Substitutions in a minibinder against a Streptomyces MazF family transcriptional regulator

The binder covers a surface of this Streptomyces MazF family transcriptional regulator that runs from the C-terminal tail, across exposed strands, to a neighboring helix. It is a 78-residue minibinder that lays two helices over this site. All structures and binding effects described here are computed predictions, and none has been measured.

Target sequence: MKRGHVYELRFAGGPAHVLVISSDALNDQHKSATCVLIYPQQVREATLVDIPVGTPSAGTIVLGEFRTLSATRFTEDLGPVEERVMEAVEIGLRAVLDL

Starting binder: SNLSSSEREKAMERDIARLAKIVKAVDESQRKAFEKLLKQAKDPALRKEIKAEHAEQSRLLRAFAKSHLEIILKKYSN

Co-folded model of the target and the binder:
Amino acid sequence: MKRGHVYELRFAGGPAHVLVISSDALNDQHKSATCVLIYPQQVREATLVDIPVGTPSAGTIVLGEFRTLSATRFTEDLGPVEERVMEAVEIGLRAVLDL
Amino acid sequence: SNLSSSEREKAMERDIARLAKIVKAVDESQRKAFEKLLKQAKDPALRKEIKAEHAEQSRLLRAFAKSHLEIILKKYSN
């Protein structure tokens, strides 16, 4: 899995799109990735930093919704988010995590 | 070296604290998601699978955390 790329997860109750935020080196070492969820629409009463994204998955990246998943859960690499989106994600993660 | 032994130890402790915040946030998010799934699941076989998946995700998170801690310790070794 590649940091900054959106993936489709293996269907178990509906497709989910996630943004990988963990480093490529550790992802390869552990055959897993830490990611944040992407919702198809904006949550009206969000309590966390929400980052709009248009490509490759239109929706909202929710920076409080973390998962560390096995590589076997990632079915399709949908491609990278725009650099400006990833920059916003990195800033927002520091804010959400109080770093 | 440019950092004193005290300055090096303080910087290392700060990096460890930041890692702990990340691990705690990921762990809490996963726990909440699995608690919700278990509240809806009645089938014993399904409940066993949900618990097994939570245990696997927790194991992966711990492995990630251990590797990051090793990187931090090496960064500040002499």

Each variant is made from, and compared with, the current lead, initially the starting binder. Substitutions are always in the binder.

1. I22→V, V26→P, A33→R and E53→Y are made together. I22 rests on target L99 and V26 on target F66, while A33 grazes target R67 and E53 forms a salt bridge with target R73. The variant ranks far worse and cannot be placed reliably on the target. Proline may disrupt helix 1, although its effect is not isolated.

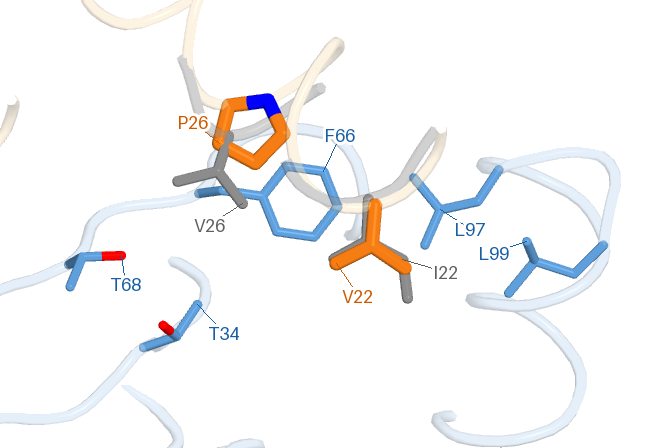
V26→P and I22→V overlaid on the earlier pose near target T34, F66 and L99, with old side chains gray, new ones orange and target residues blue. Throughout, dashed lines are the polar contacts of just the one model drawn; some don't hold up in repeat predictions, and the text doesn't count them.

2. This variant combines A25→S, V26→A, Q30→R and L60→E. A25 and V26 contact target F66, Q30 meets target R67 and the T68 backbone, and L60 lies against target S32, L69 and S70. The set is computed to be strongly unfavorable. No dependable pose emerges, possibly because it trims nonpolar contacts and puts a charge in a packed position.

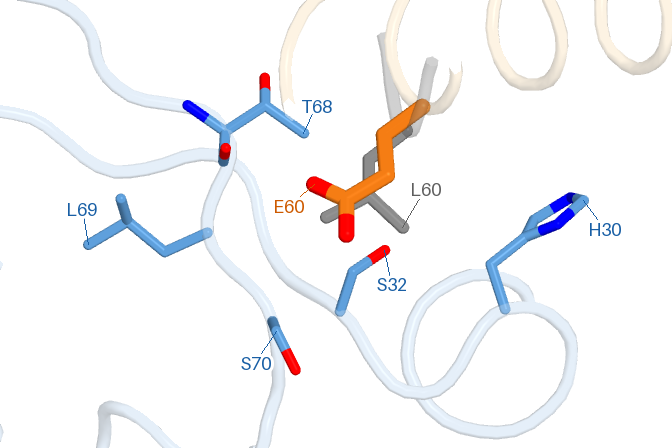
L60→E overlaid on the earlier pose, beside target S32, L69 and S70.

3. R18→N replaces a helix 1 arginine that leans on target L99. The variant ranks better and becomes the current lead. N18 still touches that leucine, and binder A63 loses its packing against target H30, so the contacts do not explain the gain.

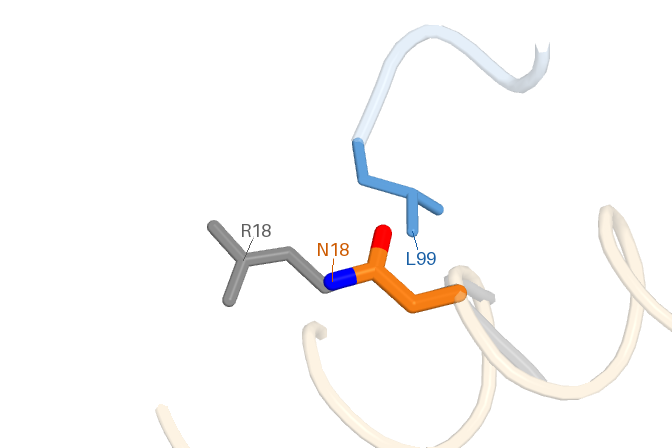
R18→N beside target L99.

4. S67→L changes a helix 2 serine that hydrogen-bonds to target Q29 and H30. A much weaker binder is expected, and its placement is uncertain. Leucine cannot form those side-chain bonds and may be too bulky for this polar spot.

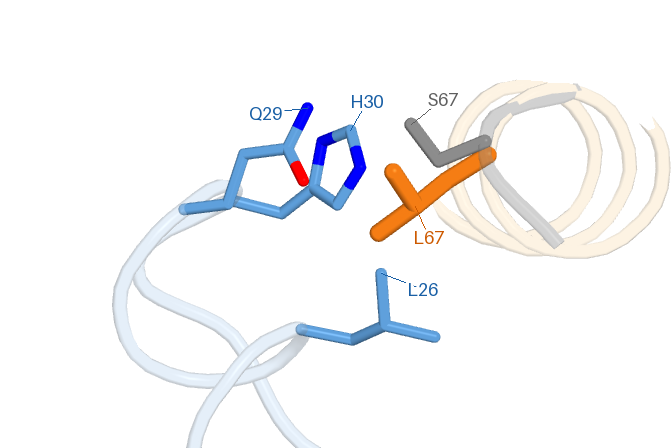
S67→L overlaid on the earlier pose, near target L26, Q29 and H30.

5. I71→L alters a helix 2 residue in contact with target L26. The ranking is essentially unchanged, and I71 stays. Leucine makes the same contact, suggesting that either branching pattern fits.

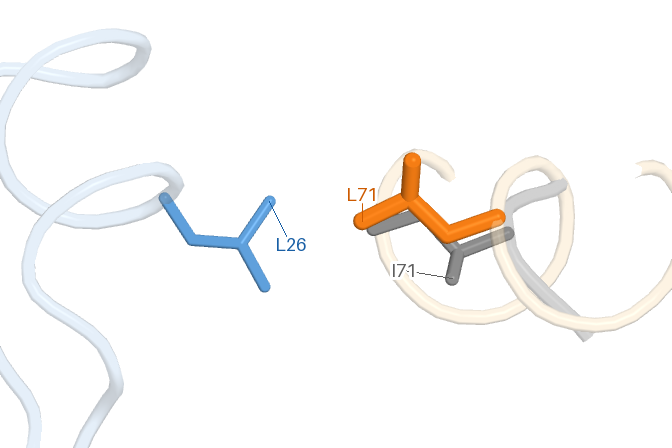
I71→L beside target L26.

6. K21→Q replaces a helix 1 lysine that forms a salt bridge with target D98, hydrogen-bonds to its backbone and touches target L99. The substitution is computed to be unfavorable. Q21 only brushes the target's tail, probably because it lacks lysine's charge and reach.

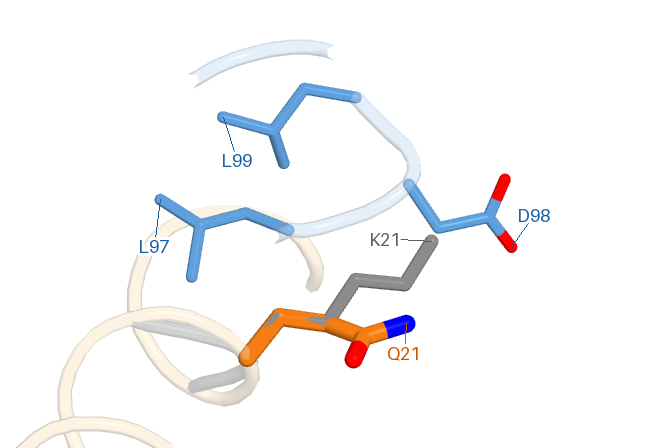
K21→Q near target L97, D98 and L99.

7. V26→S and Q30→D alter the helix 1 residues that meet target F66, R67 and the T68 backbone. The pair ranks worse. Both new residues make only marginal contact, and binder S29 loses its hydrogen bond to target R67. The looser hold on this strand seems to outweigh new contacts from binder E49 and E53 to target A12.

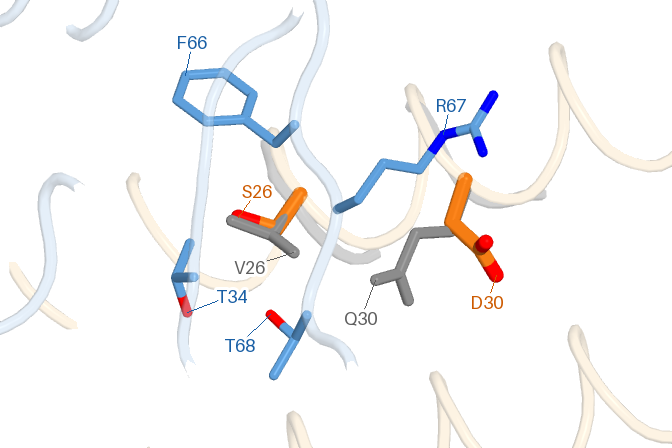
Q30→D and V26→S near target F66, R67 and T68.

8. A11→E, N18→K, A33→G and A41→T come together. N18 touches target L99 and A33 grazes target R67, whereas A11 and the loop residue A41 have no steady partner. The variant is expected to be a weaker binder. Contacts at these positions hardly change and offer no explanation, though glycine might destabilize helix 1.

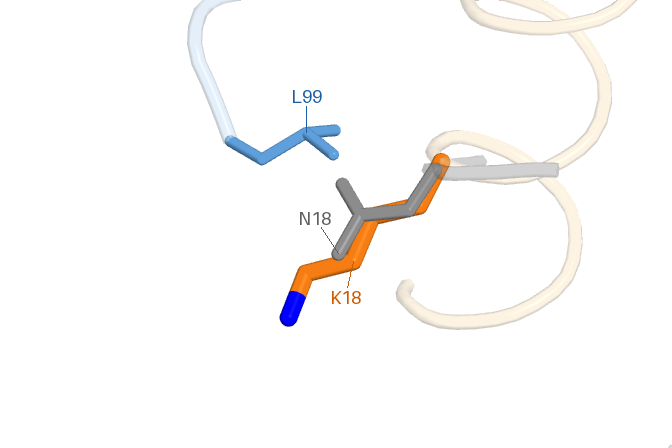
N18→K beside target L99.

9. L61→F enlarges a helix 2 residue that scarcely reaches target T68. The change is computed to be favorable and is carried forward. Binder F61 and L60 now both pack against that threonine. This may compensate for contacts that binder A25 and S29 lose around target F66 and R67.

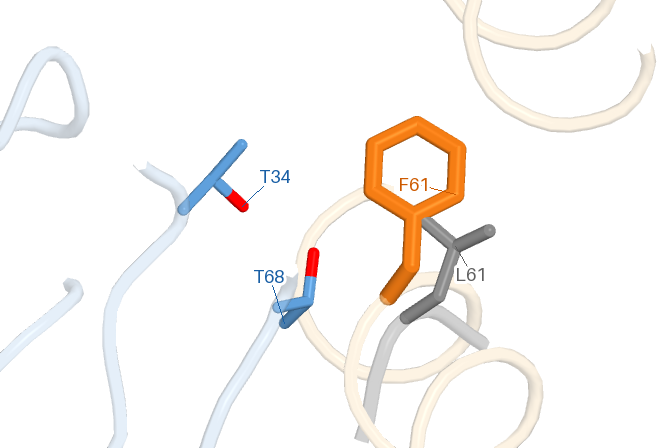
L61→F near target T34 and T68.

10. I22→V shortens a helix 1 side chain resting on target L99. The variant ranks about level with the current lead, which keeps I22. Valine preserves the contact, so the extra carbon appears dispensable.

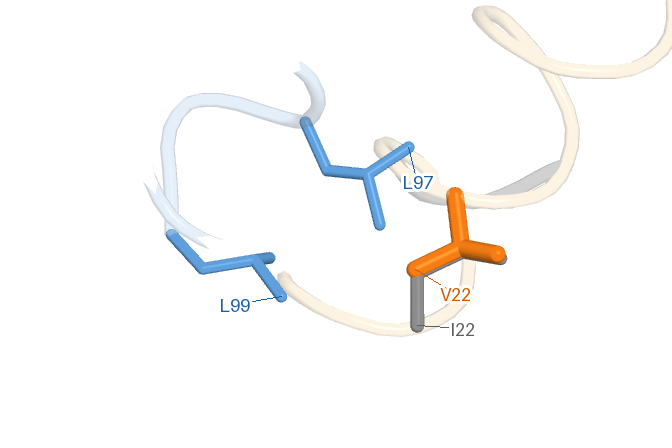
I22→V near target L97 and L99.

11. V26→I and F34→D both fall in helix 1, where V26 contacts target F66 and F34 has no steady target contact. The result is expected to be a stronger binder and becomes the current lead. I26 retains the contact, and D34 just reaches target R67. Binder Q30 gains a hydrogen bond to target T68, and binder E49 and E53 gain packing on target A12 and F11, although some packing elsewhere is lost. A fuller nonpolar side chain and an acid near arginine could each help.

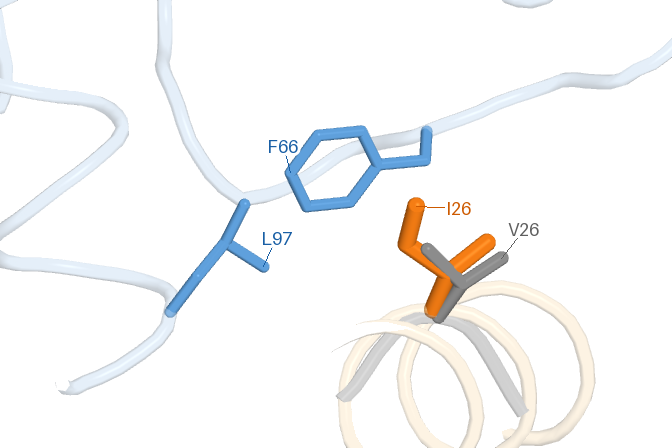
V26→I near target F66 and L97.

12. I26→W, Q30→V, A33→W and E53→Y are combined. I26 touches target F66, Q30 hydrogen-bonds to target T68, A33 grazes target R67, and E53 engages target F11, A12, L69 and R73. This variant ranks worse. Both tryptophans add contacts, but V30 loses the hydrogen bond, and Y53 keeps only packing on target L69 and R73. Added bulk apparently cannot replace the polar interactions, including the salt bridge to that arginine.

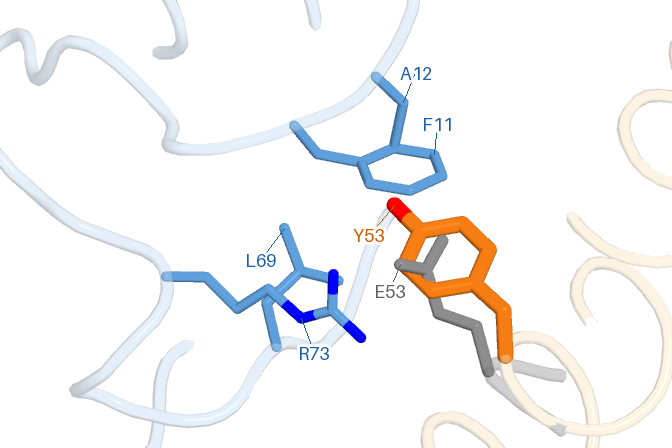
E53→Y among target F11, A12, L69 and R73.

13. The substitutions are Q30→V, I50→N, E53→I and A63→S. Q30 bonds to target T68, I50 touches target A12, E53 links the target's A12 backbone and R73, and A63 skims target H30. Together they are computed to be highly unfavorable. V30 and I53 lose the polar bonds, N50 has no steady contact, and S63 remains peripheral. Losing those bonds is again a plausible cause, though no substitution is isolated.

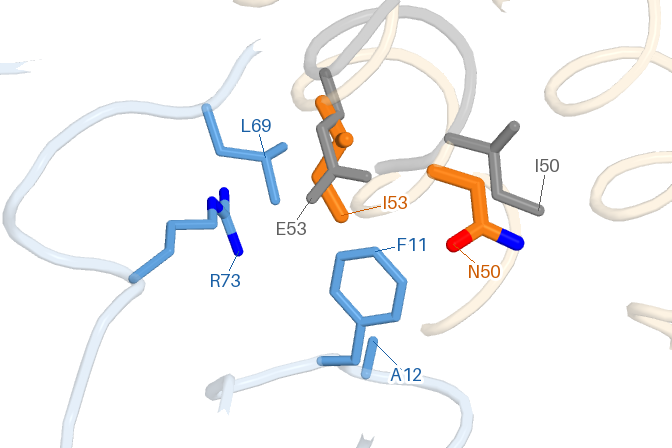
E53→I and I50→N near target F11, A12 and R73.

14. L46→K, F61→L, F64→M and H68→Q all lie in helix 2. L46 grazes target A12, F61 contacts target T68, H68 contacts target L26, and F64 covers a broad target patch including S22, L26, H30 and S32. The variant ranks better, and all four enter the current lead. K46 hydrogen-bonds to the target A12 backbone, L61 and Q68 keep their positions' partners, and M64 covers just target L26, H30 and S32. Binder K21, S29 and Q30 also regain packing. The new bond or a better seating of helix 1 may contribute, and phenylalanine at 61 is evidently unnecessary in this setting.

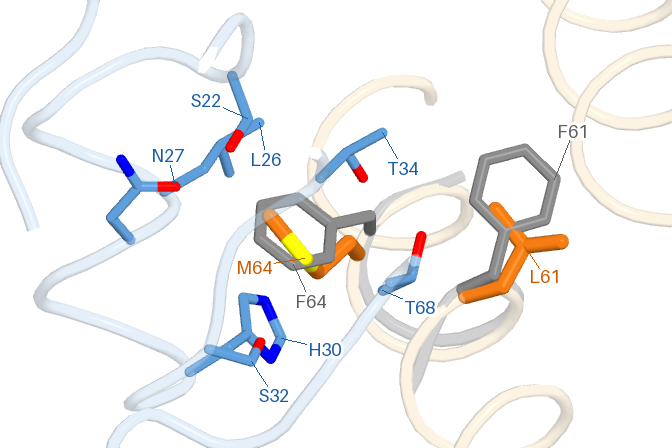
F64→M and F61→L near target L26, H30, S32 and T68.

15. Q30→N accompanies three reversions, I26→V, D34→F and K46→L. In the current lead, I26 contacts target T34 and F66, Q30 bonds to target T68, D34 forms a salt bridge with target R67, and K46 bonds to target A12. Weaker binding is expected. V26 keeps only target F66, N30 makes glancing contact, and F34 and L46 have no steady partners. The lost polar bonds probably share responsibility.

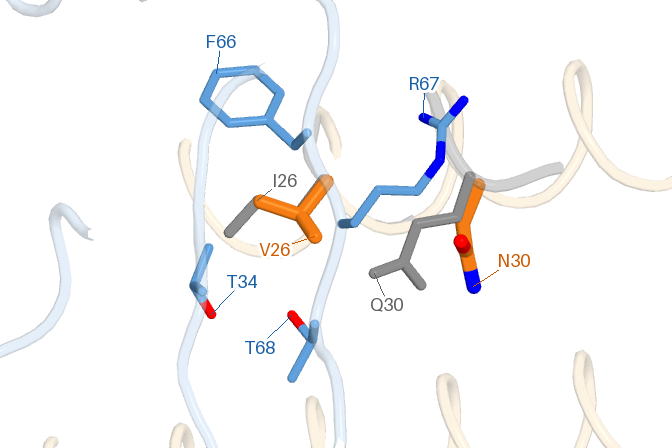
I26→V and Q30→N near target T34, F66, R67 and T68.

16. Q57→D changes a helix 2 glutamine that hydrogen-bonds to target R67 and lies against target L69. It ranks far worse. D57 forms salt bridges with target R67 and R73, but the original contacts disappear, as does a hydrogen bond from binder Q30 to target T68. A longer, neutral amide seems to suit this network better than a short acid, despite the complementary charge.

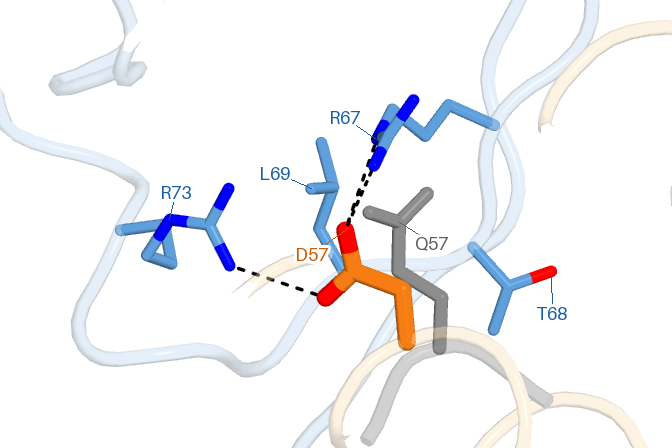
Q57→D among target R67, T68, L69 and R73.

17. Q30→N is paired with M64→W. Q30 touches target R67 and bonds to the backbone and side chain of target T68, while M64 contacts target L26, H30 and S32. The pair is computed to be very unfavorable. N30 loses its bonds, W64 retains only target L26, and binder D34 and Q57 lose their bonds to target R67. Asparagine may be too short, tryptophan too large, or both.

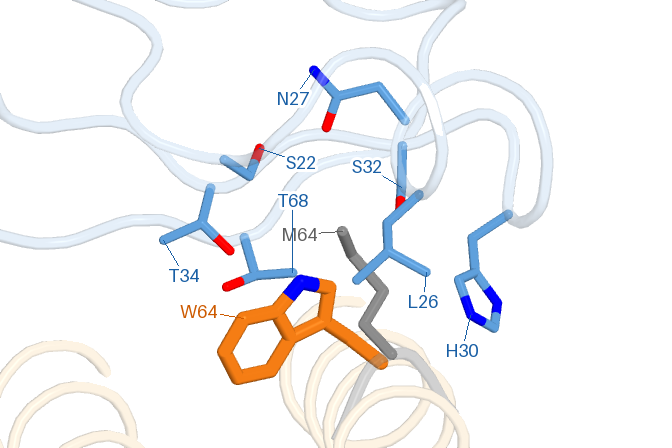
M64→W near target L26, H30 and S32.

18. Q30→E, E53→H, E56→Q and Q68→V are introduced together. Q30 bonds to target T68, E53 bonds to target A12 and R73, E56 skims target S70, and Q68 rests on target L26. The variant is expected to be a much weaker binder. No reliable pose is found, perhaps because the amide donor at 30 and the negative charge at 53 are both removed.

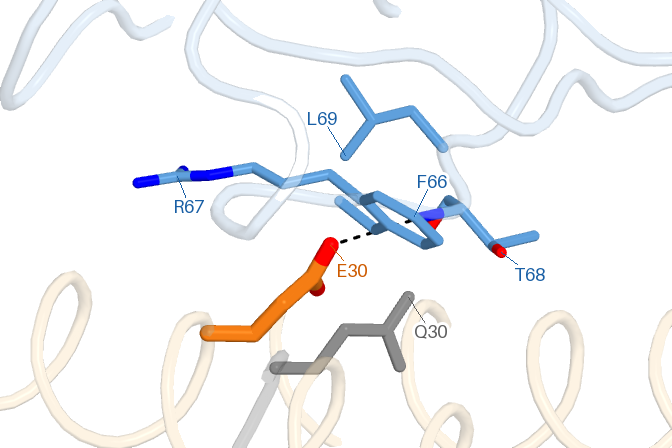
Q30→E overlaid on the earlier pose, near target F66, R67, T68 and L69.

The best design overall is variant 14, which ranks far better than the starting binder and has a confidently predicted interface. It carries R18→N, V26→I, F34→D, L46→K, F64→M and H68→Q, with position 61 back at leucine.

Final binder: SNLSSSEREKAMERDIANLAKIVKAIDESQRKADEKLLKQAKDPAKRKEIKAEHAEQSRLLRAMAKSQLEIILKKYSN

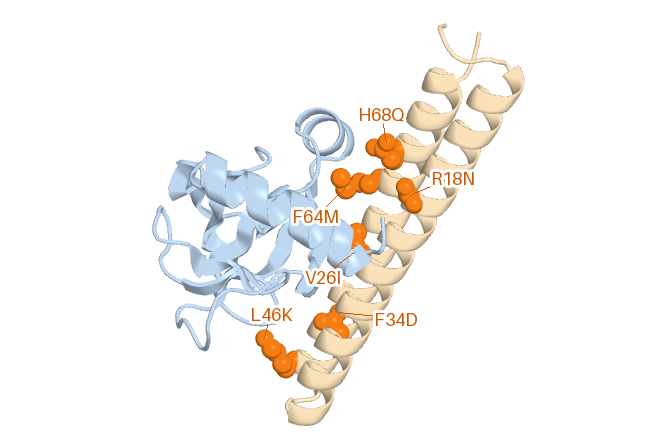
The final complex, with the target pale blue, the binder pale orange and side chains that differ from the start as orange spheres.

On binder helix 1, the predictions favor lysine at 21 to pair with target D98, with asparagine at 18 and isoleucine or valine at 22 against target L99. They also favor an aliphatic residue at 26 on target F66, glutamine at 30 to bond with target T68, and an acid at 34 near target R67, although these three preferences rest on combined substitutions.

On helix 2, single substitutions support glutamine at 57, beside target R67 and L69, and a small hydrogen-bonding residue at 67, beside target Q29 and H30. Combined substitutions suggest lysine at 46 for the target A12 backbone, glutamate at 53 for that backbone and target R73, and nonpolar side chains at 60 and 64. Either leucine or phenylalanine at 61 can pack on target T68, depending on the surrounding residues.

The predictions argue against glutamine at 21, aspartate at 57 and leucine at 67. Less directly, they discourage proline or glycine within helix 1, an acid at 60 and tryptophan at 64. Every variant that replaces binder Q30 or E53 ranks worse, always alongside other changes, so the predictions favor preserving their polar bonds over trading them for bulk or nonpolar contact.